# Substitutions in a Nanobody Against an Hpt Domain

The surface covered by this nanobody consisted of two helical stretches and their adjoining loops on an Hpt domain-containing protein from Spirochaetota. It offered hydrophobic side chains, exposed backbone groups and several charged residues.

Target sequence: MMTVNTAEALARLDDDREIYEELIEAFLQDSPADMNNLRTAVSALDMVKIAYHAHKIKGAALTLGAERLSNCAEILEKAARKEEAADYPALFRDMEAEYTTAAEELASFNRSR

Starting nanobody sequence: EVQLVESGGGLVQAGGSLRLSCAASGFTLSNALTYWYRQAPGKEREWVAAIGVNGNTFYADSVKGRFTISRDNSKNTVYLQMNSLKPEDTAVYYCNVLRVVGGGAFDDYWGQGTQVTVSS

Predicted complex (target, then binder):
Amino acid sequence: MMTVNTAEALARLDDDREIYEELIEAFLQDSPADMNNLRTAVSALDMVKIAYHAHKIKGAALTLGAERLSNCAEILEKAARKEEAADYPALFRDMEAEYTTAAEELASFNRSR
Amino acid sequence: EVQLVESGGGLVQAGGSLRLSCAASGFTLSNALTYWYRQAPGKEREWVAAIGVNGNTFYADSVKGRFTISRDNSKNTVYLQMNSLKPEDTAVYYCNVLRVVGGGAFDDYWGQGTQVTVSS
């Protein structure tokens, strides 16, 4: 069972599969850098940059139907914005695991035609 | 080969102080994120202090104002200065070092721990 809800995401796009595929391609092209920037921000404990990069990934994930990734990104974003005492590496590892799963599912979606 | 050696633990009376050290070999601590964790008997391990690559520091609420994390780059060592110690600070203290590597998540290294016992 996929973790990305592609049916819901497509429905929000009036079932425009070409637009959805273009959004996936942009995400797969841009998100590795966004994840790397987030990892670097976590290593510096830079709360402003953590929140910024987590927010960006949260938005993209939500648009594409990657709800588990979006939820992990939101947890990290909110902790950083509040400057909460937290295990930021653990929060990032949770998010990275969901990112890897979502990215593979989205790539497979684009290949399945 | 990466090695982490904690030291500085011991027995101290409540209100006392200890300074823990985490000395690294095989990589440079100034390029790594360091957390101090502690684990009391029968409890889950919890983080207490962190120092980032840029020197930013973060503390758990239970230790804020009493503990100070610092890094001495010339000695490749991270310290945890623990003041105003309480019996509830009794635990094994671990340093955890996360090195950023290219193309992936963190490389994660742990020391073997040093015992801190605070008597009332």

On the target, one stretch ran from Asn36 to Asp46 and the other from Glu84 to Glu96. Residues are numbered sequentially along each chain, without an antibody numbering scheme. All structures and binding effects described here were predicted rather than measured. Each step modified the running best, initially the starting nanobody, and was compared with it.

## Step 1: F58K

The substitution F58K ranked worse. In the binder's CDR2, Phe58 had rested against target Met47, Glu83, Glu84, Ala85 and Tyr88, whereas the lysine variant could not be placed reliably. Despite the nearby glutamates, a positive charge apparently did not compensate for the lost hydrophobic ring.

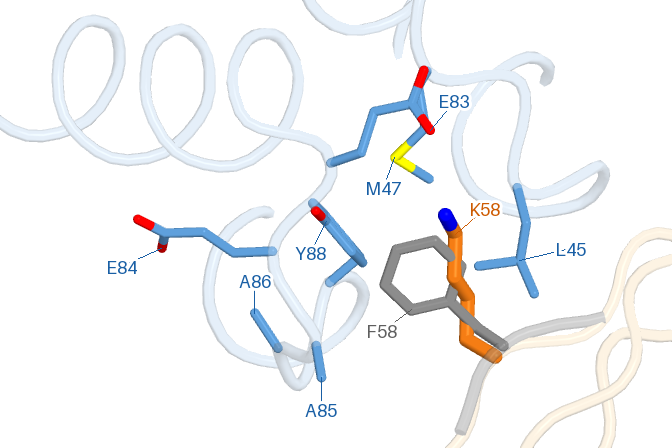
F58K, with the old side chain in gray, the new one in orange and target residues, including Met47, Glu84 and Tyr88, in blue. Throughout, dashed lines are the polar contacts of just the one model drawn; the text goes by what most predictions agree on, which may be fewer bonds.

## Step 2: I51V + G52L + Y59V

I51V + G52L + Y59V was computed to be strongly unfavorable. The original CDR2 residues had only grazed the target: Ile51 at Leu45, Gly52 at Ser43 through Leu45, and Tyr59 at Ala85. No dependable binding arrangement emerged. Leucine may have crowded the space beside the glycine, although its effect was not isolated.

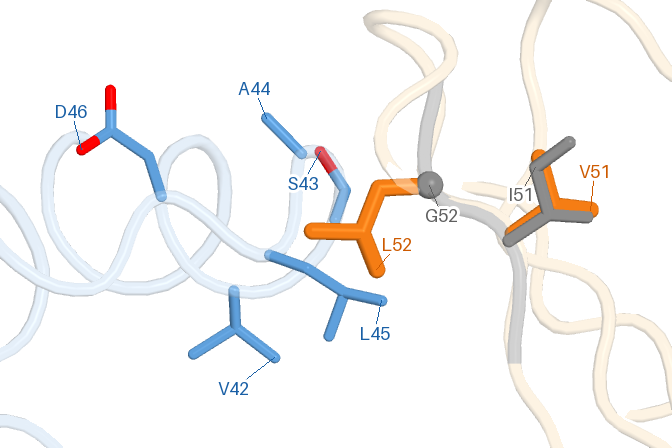
G52L and I51V laid onto the earlier pose, beside target Ser43, Ala44 and Leu45.

## Step 3: G52L + L98R + F106G

G52L + L98R + F106G ranked far worse. In the binder's CDR3, Leu98 had contacted target Pro89, while Phe106 had covered target Arg39, Val42, Ser43, Pro89 and Phe92. The variant's placement was uncertain. Removing the ring, adding a charge and enlarging binder position 52 could each have contributed.

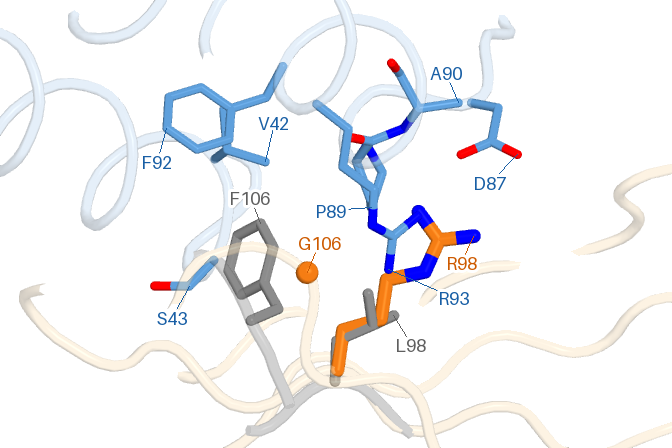
F106G and L98R superimposed on the earlier pose, near target Val42, Pro89 and Phe92.

## Step 4: G52T + N56F + G104E

G52T + N56F + G104E was expected to reduce affinity sharply. Binder Asn56 had hydrogen-bonded to the backbone of target Ala44 and Leu45, and the backbone of binder Gly104 to target Arg39. The new contacts could not be established, but phenylalanine lacks asparagine's bonding groups, and threonine may have been too bulky.

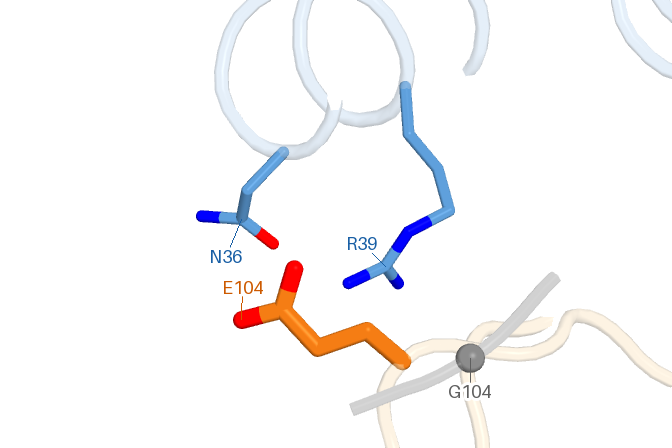
G104E laid onto the earlier pose, with target Asn36 and Arg39.

## Step 5: V53T

V53T was computed to be favorable and became the running best. Like valine, the new CDR2 threonine lay against target Ser43 and shared a backbone-to-backbone hydrogen bond with it. The unchanged contacts did not explain the gain, though a more polar residue of similar shape may have suited a partly exposed position.

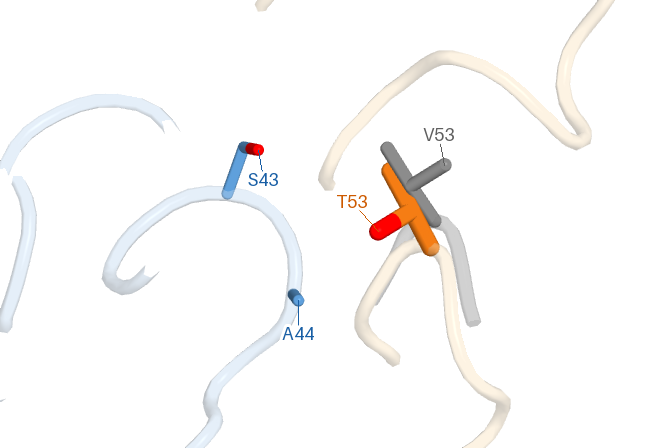
V53T beside target Ser43 and Ala44.

## Step 6: F58M

F58M was expected to enhance affinity and was carried forward with V53T. In the running best, binder Phe58 had contacted target Leu45, Met47, Glu84 and Ala85. Methionine kept Leu45 and Ala85 and exchanged the others for target Ala86 and Tyr88. Its flexible chain plausibly followed this surface better than a rigid ring, without the charge that lysine had brought.

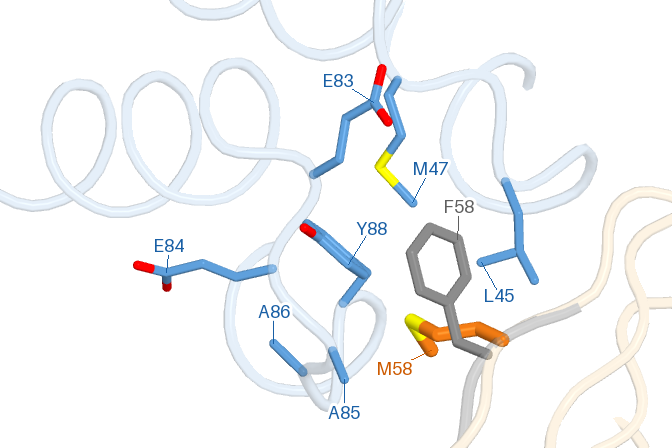
F58M among target Leu45, Met47, Ala85, Ala86 and Tyr88.

## Step 7: M58S + G103F + F106L

M58S + G103F + F106L ranked far worse. Binder Met58 and Phe106 had each spanned both target stretches, while Gly103 had only brushed target Arg39. The variant gave no trustworthy complex. Serine probably sacrificed hydrophobic packing, and replacing glycine may have restricted CDR3, but neither effect was separated from that of F106L.

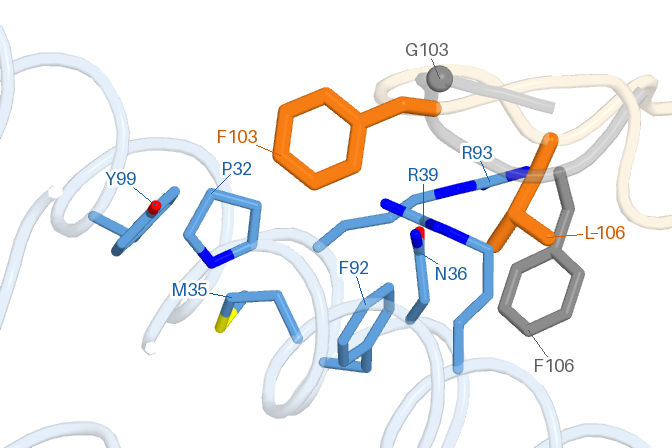
F106L and G103F near target Asn36, Arg39, Phe92 and Arg93.

## Step 8: L33P + T34N + M58F

L33P + T34N + M58F was computed to be highly unfavorable. In the binder's CDR1, Leu33 had nestled against target Val42, Ser43, Leu45 and Pro89, whereas Thr34 had made no persistent contact. The variant's orientation was unresolved. Proline may have distorted the backbone, and M58F reversed an earlier gain.

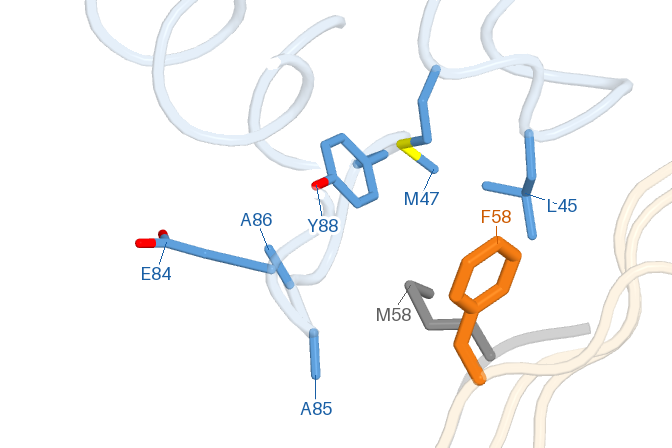
M58F with target Leu45, Met47, Ala85 and Tyr88.

## Step 9: A50Y + G104D + F106Q

A50Y + G104D + F106Q was expected to reduce affinity greatly. Binder Ala50 had scarcely reached target Leu45. In a shifted complex, its tyrosine replacement hydrogen-bonded to target Asp87 and lay against Asp87 and Pro89.

Meanwhile, binder positions 104 and 106 lost steady contact with the target, binder Tyr35 lost its bonds to the backbone of target Ala86 and Tyr88, and binder Met58 left target Leu45. The new contacts apparently could not repay these losses.

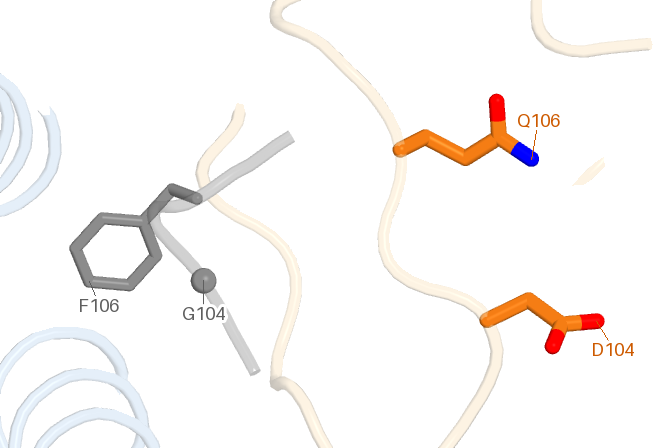
F106Q and G104D, with the old binder laid onto the new pose and no target residue close enough to draw.

## Step 10: N54E + L98H + D108E

N54E + L98H + D108E ranked better, and all three substitutions were retained. Binder Glu54 preserved the contact with target Ala44 but approached the like-charged target Asp46. Binder His98 still met target Pro89, while Glu108 only grazed target Arg93, with which Asp108 had formed a salt bridge. These contacts did not account for the improvement.

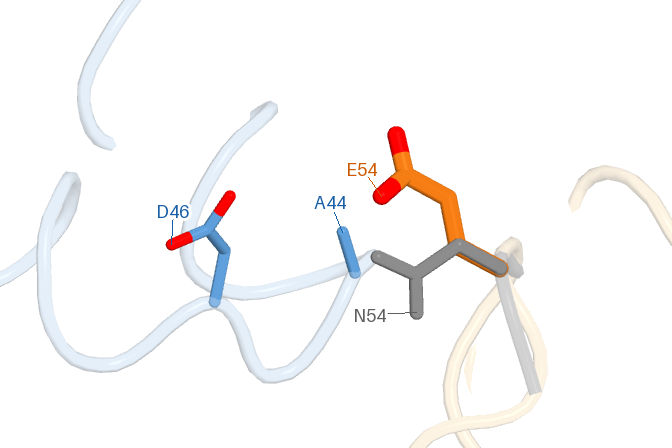
N54E beside target Ala44 and Asp46.

## Step 11: G104E + F106L + D107A

G104E + F106L + D107A was computed to be favorable and joined the running best. Binder Glu104 kept the backbone hydrogen bond to target Arg39. Binder Leu106 retained packing against Arg39, traded target Val42, Ser43 and Phe92 for Pro89 and Arg93, and bonded to Arg93 through its backbone.

Binder Ala107 lightly touched Arg93, whereas Asp107 had lacked a steady contact, and binder His98 gained a hydrogen bond to the same arginine. Together, the substitutions may have settled CDR3 around it.

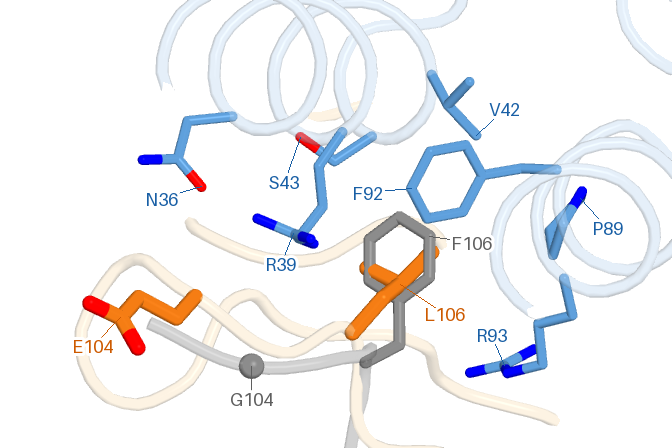
F106L and G104E with target Arg39, Pro89, Phe92 and Arg93.

## Step 12: A50V + G52V + T53Y

With A50V + G52V + T53Y, the design ranked far worse. Binder Ala50 and Gly52 had skimmed the target around Leu45, and Thr53 had bonded to target Ser43. No reliable complex was obtained. Enlarging all three residues may have prevented the close approach needed for backbone pairing.

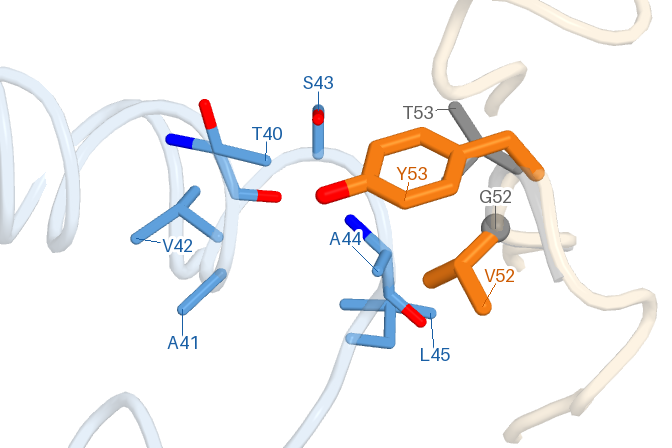
T53Y and G52V overlaid on the earlier pose, near target Ser43, Ala44 and Leu45.

## Step 13: L33M + T53M + N56Y

L33M + T53M + N56Y was expected to reduce affinity substantially. All three original binder residues had engaged the target between Val42 and Leu45, and the variant could not be positioned with confidence. Losing the Asn56 amide and altering the packing at the other two positions were plausible causes.

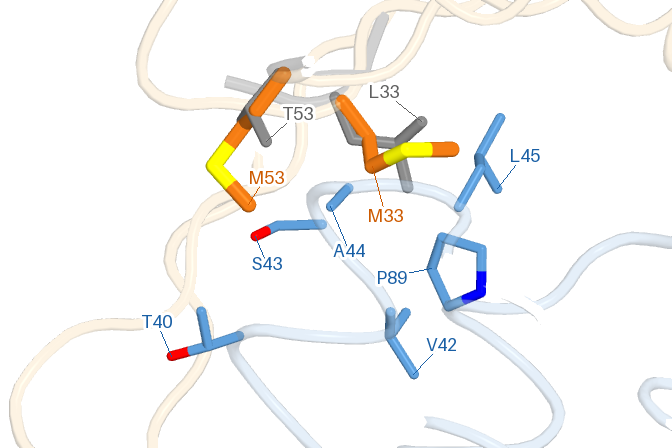
L33M and T53M laid onto the earlier pose, with target Val42, Ser43, Leu45 and Pro89.

## Step 14: Y35F + G52N + E108D

Y35F + G52N + E108D was computed to be strongly unfavorable. In CDR1, Tyr35 had bonded to the backbone of target Ala86 and Tyr88 while resting on Asp87 and Pro89; binder Gly52 and Glu108 had made only glancing contacts. The new geometry was uncertain, but removal of the tyrosine hydroxyl or crowding at position 52 could have explained the decline.

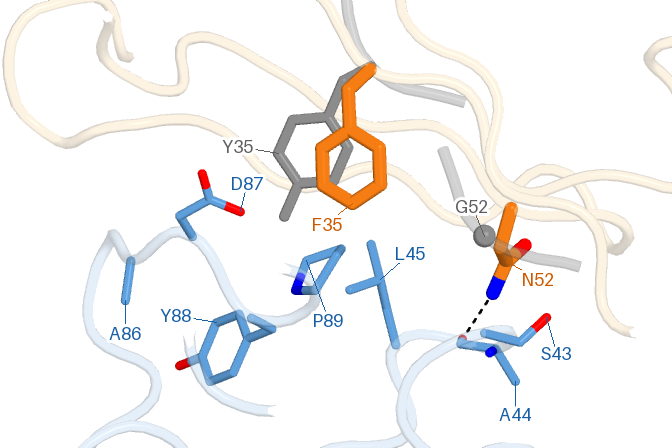
Y35F and G52N near target Ser43, Leu45, Ala86 and Tyr88.

## Step 15: Y35L + G52D + A105S

Y35L + G52D + A105S ranked far worse. No convincing arrangement was found. Leucine lacked both the ring and the hydroxyl of binder Tyr35, and aspartate may have forced a charge into a tight space. Binder Ala105 had only brushed target Arg39, and the contribution of its replacement was unknown.

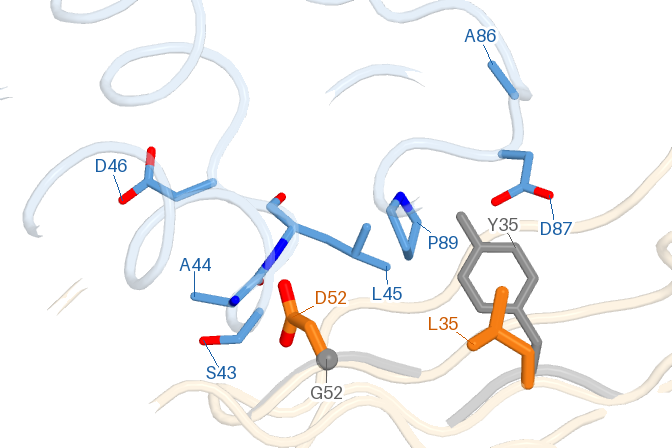
Y35L and G52D superimposed on the earlier pose, with target Leu45, Asp46, Asp87 and Pro89.

## Step 16: L33T

L33T was expected to reduce affinity greatly. Threonine kept the contact with target Leu45 and hydrogen-bonded to the backbone of target Ser43, but gave up leucine's packing against Val42, Ser43 and Pro89. Binder His98 also lost its bond to target Arg93. A new polar contact seemed a poor exchange for a hydrophobic bridge between the two stretches.

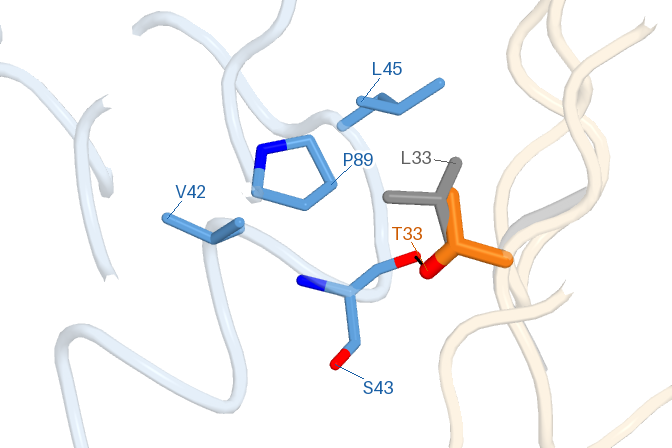
L33T among target Val42, Ser43, Leu45 and Pro89.

## Step 17: L33Y

L33Y was computed to be highly unfavorable. The variant had no well-defined placement, perhaps because the aromatic ring exceeded the space leucine had filled between target Val42, Ser43, Leu45 and Pro89. Together with L33T, this suggested that both size and hydrophobicity mattered.

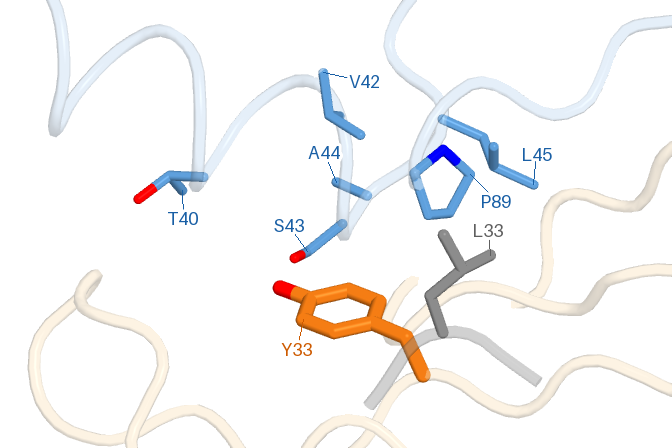
L33Y laid onto the earlier pose, beside target Val42, Ser43, Leu45 and Pro89.

## The resulting design

The overall best design came from step 11 and carried V53T + N54E + F58M + L98H + G104E + F106L + D107A + D108E. It ranked far better than the start, and its interface was predicted with confidence.

Final sequence: EVQLVESGGGLVQAGGSLRLSCAASGFTLSNALTYWYRQAPGKEREWVAAIGTEGNTMYADSVKGRFTISRDNSKNTVYLQMNSLKPEDTAVYYCNVHRVVGGEALAEYWGQGTQVTVSS

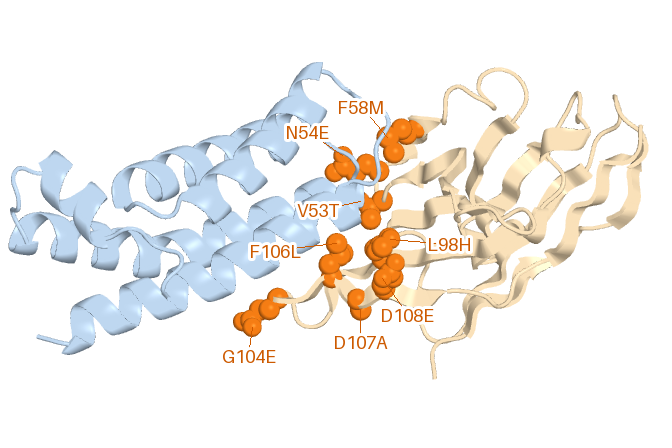
The whole final complex, with the target in pale blue, the binder in pale orange and side chains differing from the start as orange spheres.

## What this target wants from a binder

The predictions favored medium-sized hydrophobic side chains at binder positions 33 and 58. Leu33 bridged target Val42, Leu45 and Pro89 and far outranked threonine and tyrosine. Met58 lay against target Ala85 and Tyr88 and was preferred to phenylalanine, which in turn outranked lysine.

The favored designs also bonded to the target backbone through binder Tyr35, Asn56 and the backbone of Thr53, while framework Tyr37 and Trp47 engaged target Ala85 through Asp87. In CDR3, Val100, Glu104 and Leu106 met target Arg39, and His98 and Leu106 met target Pro89 and Arg93, although the substitutions there were favorable only as parts of groups.

The predictions argued against small or polar replacements at binder position 106, loss of the bonding groups of Tyr35 or Asn56, and any side chain in place of Gly52. Every such variant ranked far worse, but each carried other substitutions, so these cautions remained inferences.